Student: The target is the valyl-tRNA synthetase modifier from Straboviridae, possibly just one domain of it.

Target sequence: MKYLIALLFVPMISIGTPMEDAINAAKYFCKEDKECIDILAIELDSSYYEGTKDSKNKNKYAALKKKETSLEDLCEKAPDSGICETYKLALMERYIAGITR

Starting nanobody, numbered sequentially along the chain: QVQLVESGGGLVQAGGSLRLSCAASGRTFGILSMGWFRQAQGKEREFVATIIRIRNSTYYTNSVKGRFTISRDDATNTVYLQMNSLKPEDTAIYYCAASPTALGLFSRWEFEADYWGQGTQVTVSS

In silico complex, binder last:
Amino acid sequence: MKYLIALLFVPMISIGTPMEDAINAAKYFCKEDKECIDILAIELDSSYYEGTKDSKNKNKYAALKKKETSLEDLCEKAPDSGICETYKLALMERYIAGITR
Amino acid sequence: QVQLVESGGGLVQAGGSLRLSCAASGRTFGILSMGWFRQAQGKEREFVATIIRIRNSTYYTNSVKGRFTISRDDATNTVYLQMNSLKPEDTAIYYCAASPTALGLFSRWEFEADYWGQGTQVTVSS
């Protein structure tokens, strides 16, 4: 099964509203901590919202590149670069879901 | 290199109001999510409120919902905490914090990417 490759090129499979998708993504980082989940879901959903605003752009490639660049240094000071890079990927995946709507 | 400076704390009677300010300097203010935390004497630091960059969405801990309002002014690089209907239980040192992500502000893996102010005392008398 090649679904890992599909995750790189397609928005996360939606099973609900964009906010429900953001909540599900946040649970990976927060486990059962509801306050953590709610807060991270807001940021993840905000990345989706930013994508929906950019979906009006005729040059979506430039918008995607700009978003990727804006996240480039996100994890420079992270003590656990693996978890931070995974979160950066989640932010980018939510943005892609938004811009492709 | 972000510096956060809190102000606006003080002594107030129960039921009163205070407005805390957190002025940010250094990195571009608009790339940061920001929040307020507090620590009462003898207790662990606890989350109060956050404002998350992109949409300026807000989130509050349950004990302050309806009484506290967080806001930001990008023109002055400042975040505010309007505290109304104050209770003696709100007495604490209030800290401003900032991070590029909500993960950095609220992570159980607290790491040095977070920026913290020195704190401002709020004391609510009966």

Tutor: All structures and binding changes here are computed predictions, with no measurement to confirm them.

Student: The first candidate changes the nanobody's tyrosine 59 to isoleucine and phenylalanine 111 to tyrosine. How does it fare?

Tutor: Predicted affinity falls sharply. In CDR2, Tyr59 hydrogen-bonds to the target's Asp38 and lies against Ile39 and Ile42, while Phe111 in CDR3 has no lasting contact. The variant cannot be placed reliably. Isoleucine lacks both ring and hydroxyl, which may matter, but the mutations aren't separated. The starting design remains the template, the best so far on which each candidate is built.

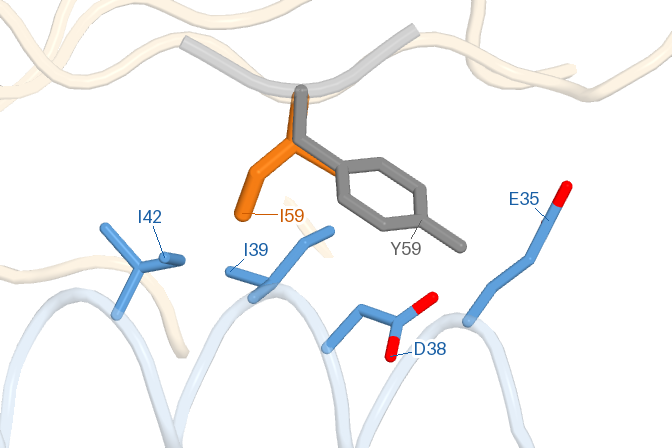
Tyrosine 59 to isoleucine near the target's Asp38, Ile39 and Ile42, with the old side chain gray, the new one orange and target residues blue. Throughout, dashed lines are the polar contacts of just the one model drawn; only those that persist from model to model count as bonds in the text.

Student: What about tyrosine 59 to proline with alanine 113 to tyrosine?

Tutor: That is expected to hurt badly, and again no dependable binding position emerges. Proline cannot supply Tyr59's hydrogen bond and may distort its strand. In CDR3, a bulky ring replaces the small Ala113 that touches the target's Lys77. Either could be responsible.

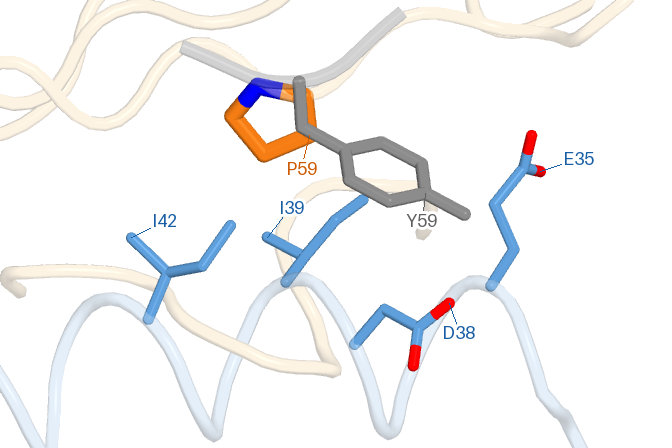
Tyrosine 59 to proline, overlaid on the template's pose beside the target's Asp38, Ile39 and Ile42.

Student: And arginine 108 to glutamate with phenylalanine 111 to tyrosine?

Tutor: The modelled interface deteriorates greatly, leaving the arrangement uncertain. Arg108 in CDR3 only grazes the target's Asp33, but glutamate would bring negative charge to an acidic patch. Repulsion is plausible, although Tyr111 appears in the first candidate too and could contribute.

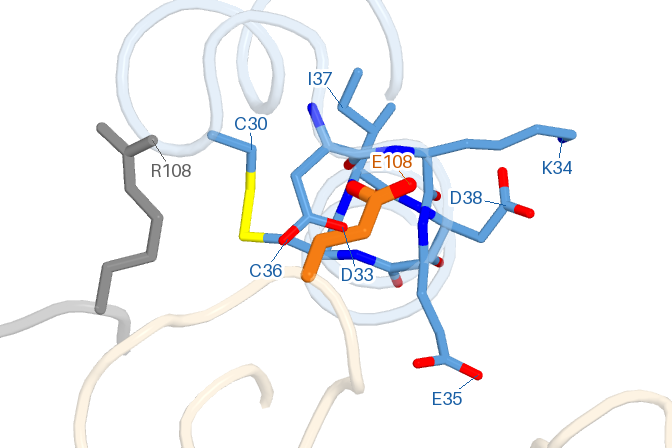
Arginine 108 to glutamate, overlaid on the template's pose near the target's Asp33, Glu35 and Asp38.

Student: Suppose we change arginine 55 to glycine and tryptophan 109 to serine?

Tutor: Predicted affinity falls, though less steeply. Arg55 in CDR2 rests against the target's Ser46 and Tyr49, and Trp109 in CDR3 brushes Pro79. Neither small replacement keeps a stable contact, and the nanobody's Ile52 loses the target's Ile42. Removing so much side chain probably leaves too little surface engaged.

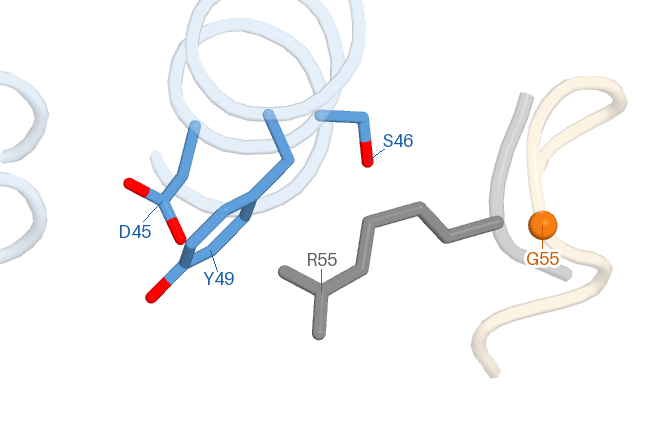
Arginine 55 to glycine beside the target's Asp45, Ser46 and Tyr49.

Student: How about serine 57 to tyrosine and tyrosine 59 to phenylalanine?

Tutor: The pair is expected to hurt considerably, and the complex has no trustworthy geometry. Phenylalanine keeps the ring at 59 but lacks the hydroxyl for bonding to the target's Asp38. Ser57, also in CDR2, just reaches the target's Ile42 and Ser46, where tyrosine might be crowded. So we can't blame the hydroxyl alone.

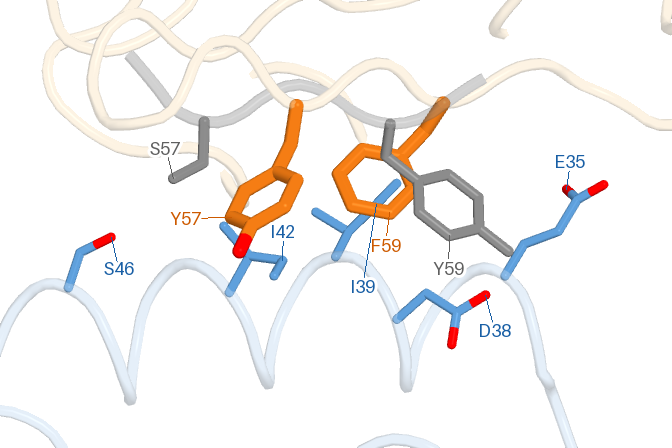
Tyrosine 59 to phenylalanine and serine 57 to tyrosine near the target's Asp38, Ile39, Ile42 and Ser46.

Student: What follows from arginine 55 to tyrosine plus leucine 105 to isoleucine?

Tutor: A large drop in predicted affinity, with no convincing placement. Leu105 in CDR3 makes no regular target contact, so suspicion leans toward position 55. A rigid, neutral ring may fit beside the target's Ser46 and Tyr49 less well than flexible, positive arginine, particularly with Asp45 nearby.

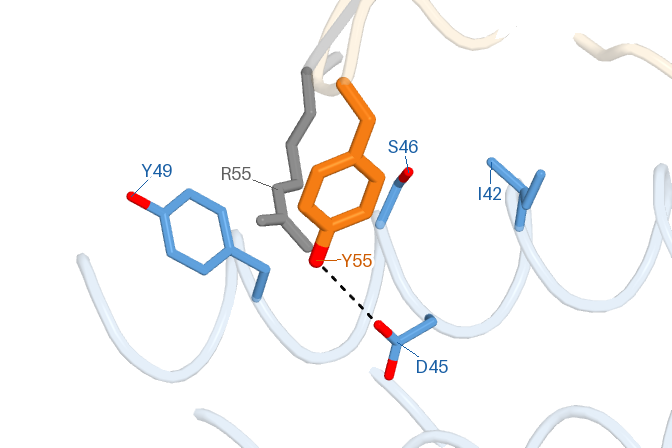
Arginine 55 to tyrosine near the target's Asp45, Ser46 and Tyr49.

Student: And phenylalanine 106 to tyrosine with tryptophan 109 to tyrosine?

Tutor: The modelled interface improves. In CDR3, Tyr106 keeps phenylalanine's contacts with the target's Cys36 and Ile39 and adds a hydrogen bond to Glu35. Where Trp109 skimmed the target's Pro79, Tyr109 bonds to the backbone of Cys30 and nestles against Cys30, Asp33 and Cys36. The nanobody's Phe111 and Asp114 also gain the target's Cys84 and Lys77, respectively. Rings tipped with hydroxyls seem to suit this mixed greasy and polar surface, though the credit is shared. This becomes the template.

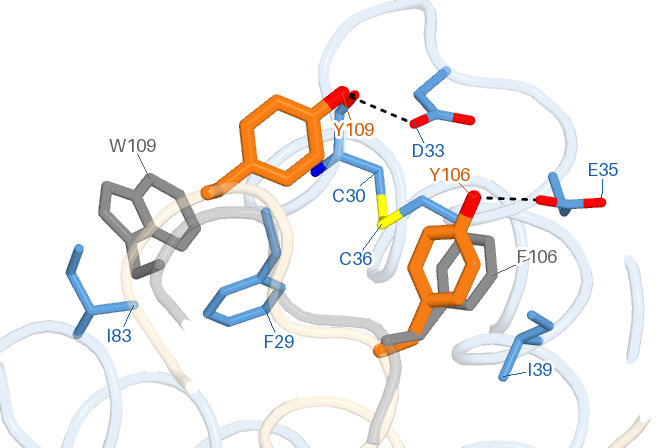
Phenylalanine 106 to tyrosine and tryptophan 109 to tyrosine beside the target's Cys30, Asp33, Glu35, Cys36 and Ile39.

Student: On that template, what do leucine 103 to isoleucine and aspartate 114 to tyrosine do?

Tutor: They are expected to hurt a great deal. Both lie in CDR3. Ile103 keeps leucine's contacts with the target's Leu40 and Tyr87 and adds Phe29. Tyr114 stays against the target's Lys77, reaches Ala78 and bonds to the Leu74 backbone. However, the nanobody's Thr101 loses Tyr87 and its Ala102 loses Leu40. The loop may sit less well, but the contacts don't explain so large a decline.

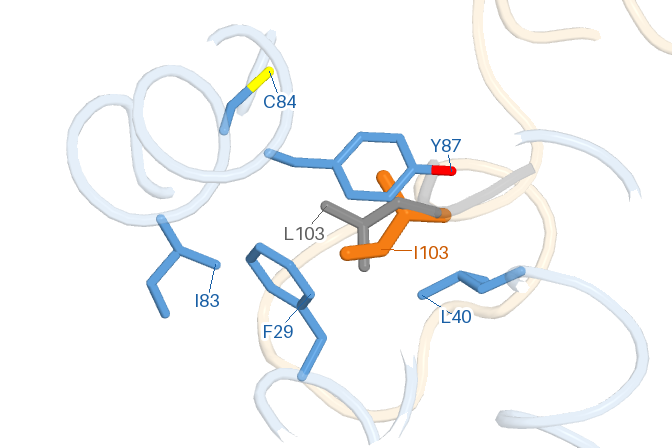
Leucine 103 to isoleucine among the target's Phe29, Leu40, Ile83 and Tyr87.

Student: What about isoleucine 54 to valine and glutamate 110 to aspartate?

Tutor: Predicted affinity is essentially unchanged, so the template stays. In CDR2, position 54 trades the target's Ser46 for Glu50. In CDR3, Glu110 touches the target's Ile83 and the like-charged Asp80, whereas the shorter aspartate merely brushes Pro79. The nanobody's Phe111 also loses Ala78 and Cys84. Reduced repulsion may offset reduced packing.

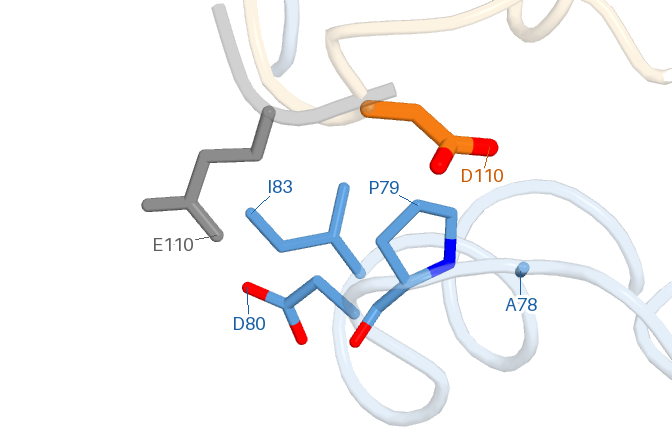
Glutamate 110 to aspartate near the target's Pro79, Asp80 and Ile83.

Student: And arginine 55 to leucine together with leucine 103 to isoleucine?

Tutor: The modelled interface deteriorates severely, and its geometry becomes unreliable. The template has Arg55 against the target's Ser46 and Tyr49, and Leu103 against Leu40 and Tyr87. Since the earlier Ile103 candidate still finds a definite position, losing arginine's reach and charge may be the additional problem.

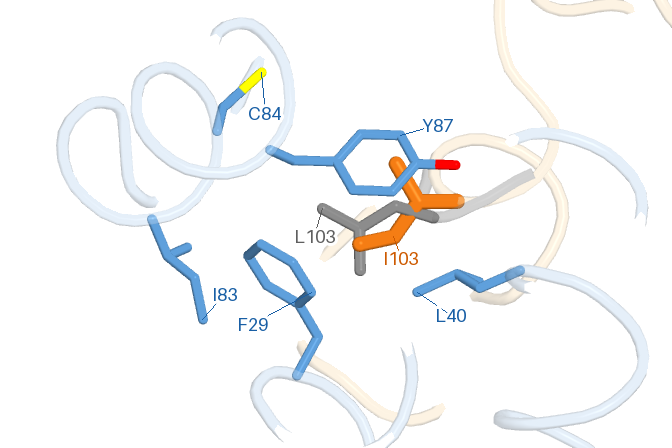
Leucine 103 to isoleucine, with the target's Phe29, Leu40, Ile83 and Tyr87.

Student: How does leucine 103 to phenylalanine do with phenylalanine 111 to aspartate?

Tutor: Predicted affinity falls a long way. Phe103 adds the target's Phe29 and Ile83 to Leu40 and Tyr87, but Asp111 gives up Ala78, Pro79 and Cys84. Elsewhere, the nanobody's Arg108 loses a salt bridge with Asp33, its Thr50 loses Ile39 and its Ala102 loses Leu40. The larger ring may displace its neighbours, or the new acid may be unwelcome near the target's Asp80.

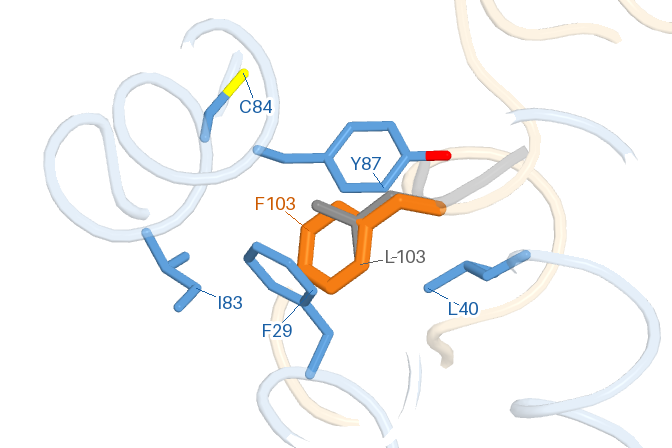
Leucine 103 to phenylalanine among the target's Phe29, Leu40, Ile83 and Tyr87.

Student: What happens with serine 33 to asparagine and phenylalanine 111 to methionine?

Tutor: This is expected to help, and it becomes the template. In CDR1, Ser33 by now hardly reaches the target's Glu43, while the longer asparagine hydrogen-bonds to it. Met111 gives up the target's Ala78, Pro79 and Cys84, so that packing appears dispensable. The nanobody's Arg53 also no longer sits near the like-charged Lys67 of the target. The hydrogen bond is an appealing explanation, but neither mutation is tested alone.

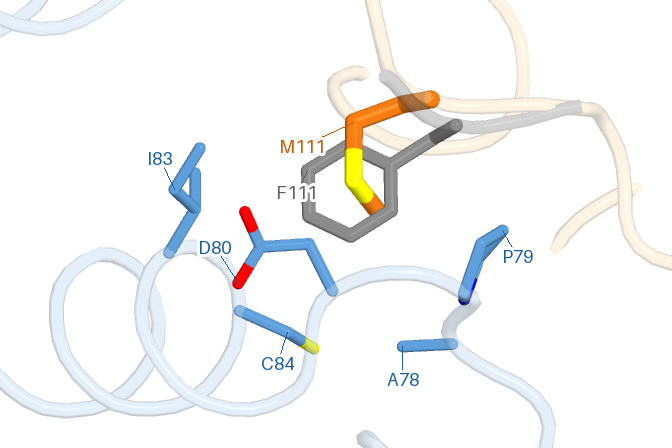
Phenylalanine 111 to methionine near the target's Ala78, Pro79 and Cys84.

Student: From there, what about isoleucine 54 to lysine and alanine 102 to valine?

Tutor: Predicted affinity plunges, and the nanobody has no clear placement. Ile54 lies against the target's Ser46 and Glu50. Ala102 in CDR3 tucks against Ile39, Leu40 and Glu43, bonding to that glutamate through its backbone. Valine may be too bulky there, although lysine could also be disruptive despite the nearby acid.

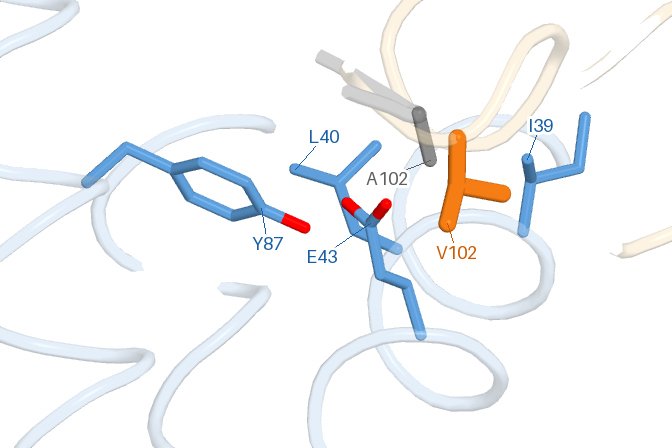
Alanine 102 to valine, overlaid on the template's pose beside the target's Ile39, Leu40 and Glu43.

Student: And tyrosine 106 to phenylalanine with arginine 108 to aspartate?

Tutor: The modelled interface deteriorates markedly. Phe106 touches the target's Cys36, Ile39 and Leu40 but loses the hydrogen bond to Glu35. At 108, a salt bridge with the target's Asp33 gives way to two acids close together. The nanobody's Tyr109 and Met111 gain packing, apparently too little to compensate.

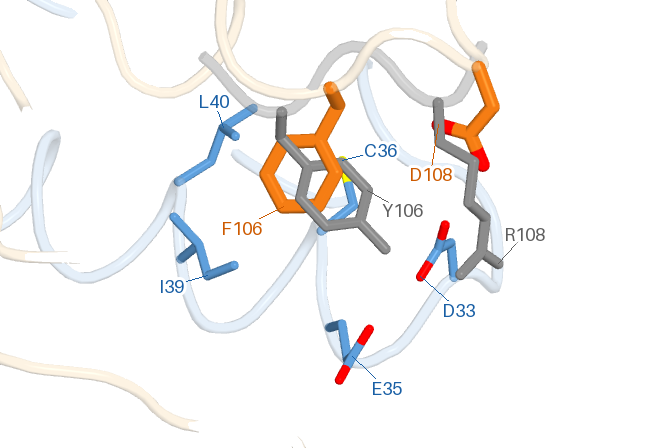
Tyrosine 106 to phenylalanine and arginine 108 to aspartate near the target's Asp33, Glu35, Cys36 and Ile39.

Student: What of serine 57 to glycine and aspartate 114 to asparagine?

Tutor: They are expected to hurt substantially. Position 57 grazes the target's Ile42 either way, but Asn114 loses aspartate's contact with the target's Lys77. The nanobody's Arg53 again approaches the positive Lys67, while its Ile54 gains a backbone hydrogen bond to Ser46. A less favorable charge balance could contribute, as could glycine loosening CDR2.

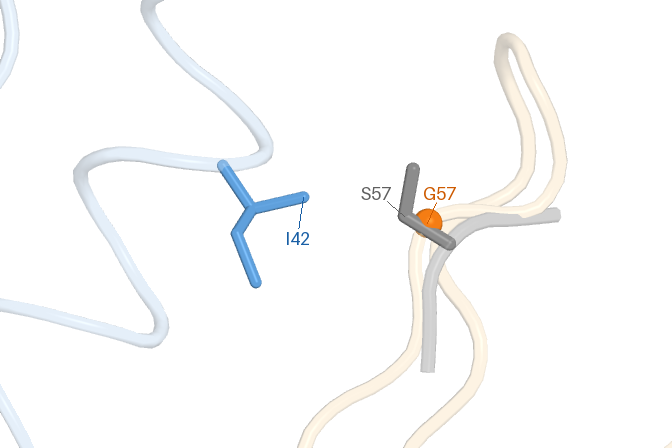
Serine 57 to glycine beside the target's Ile42.

Student: How about threonine 50 to methionine and tyrosine 106 to asparagine?

Tutor: Predicted affinity falls steeply. Met50 in CDR2 keeps threonine's contact with the target's Ile39. Asn106 retains only Cys36, losing Ile39 and the bond to Glu35, and the nanobody's Leu103 loses Phe29. A short polar group probably cannot stand in for tyrosine, though methionine may contribute to the decline.

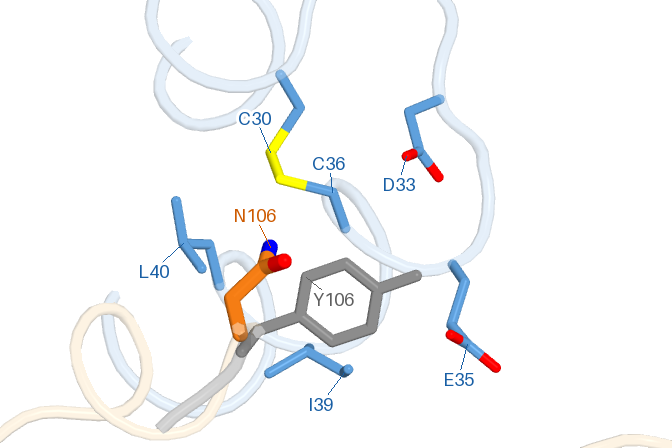
Tyrosine 106 to asparagine near the target's Glu35, Cys36 and Ile39.

Student: Which design comes out best overall?

Tutor: The one carrying serine 33 to asparagine, phenylalanine 106 to tyrosine, tryptophan 109 to tyrosine and phenylalanine 111 to methionine. Its predicted affinity is far above the start's, with moderate confidence in the modelled interface.

Final sequence: QVQLVESGGGLVQAGGSLRLSCAASGRTFGILNMGWFRQAQGKEREFVATIIRIRNSTYYTNSVKGRFTISRDDATNTVYLQMNSLKPEDTAIYYCAASPTALGLYSRYEMEADYWGQGTQVTVSS

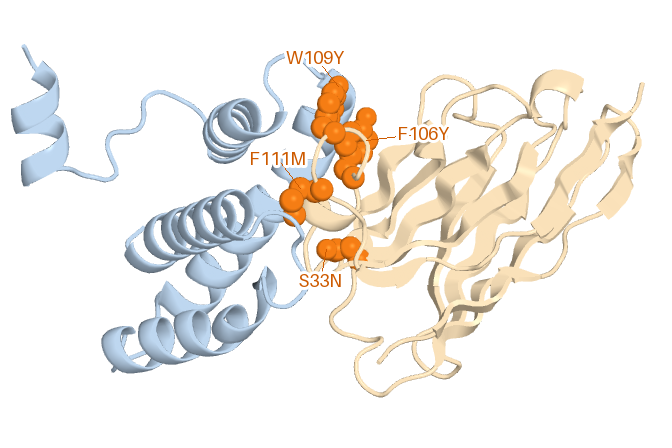
The whole final complex, with the target pale blue, the nanobody pale orange and the side chains that differ from the start as orange spheres.

Student: So what does this target want from a binder?

Tutor: The predictions favor hydrophobic packing surrounded by partners for the target's acids. The nanobody's Tyr59 and Tyr106 do both jobs, covering Ile39 while bonding to Asp38 and Glu35, respectively. Its framework residues Phe47 and Thr61 support that patch. Its Asn33 and the backbone of a small Ala102 engage Glu43, while Leu103 fits against Phe29, Ile83 and Tyr87.

Around the edges, they favor arginines at 55 and 108, forming salt bridges with the target's Asp45 and Asp33, and aspartate at 114 beside its Lys77. Tyr109 and Met111 come from improved candidates but hold no lasting contacts in the final model.

The predictions argue against acids at 108, replacing Tyr59, Tyr106 or Arg55, and adding bulk at 102 or reshaping 103. Since mutations come in pairs, these single-position preferences remain inferences.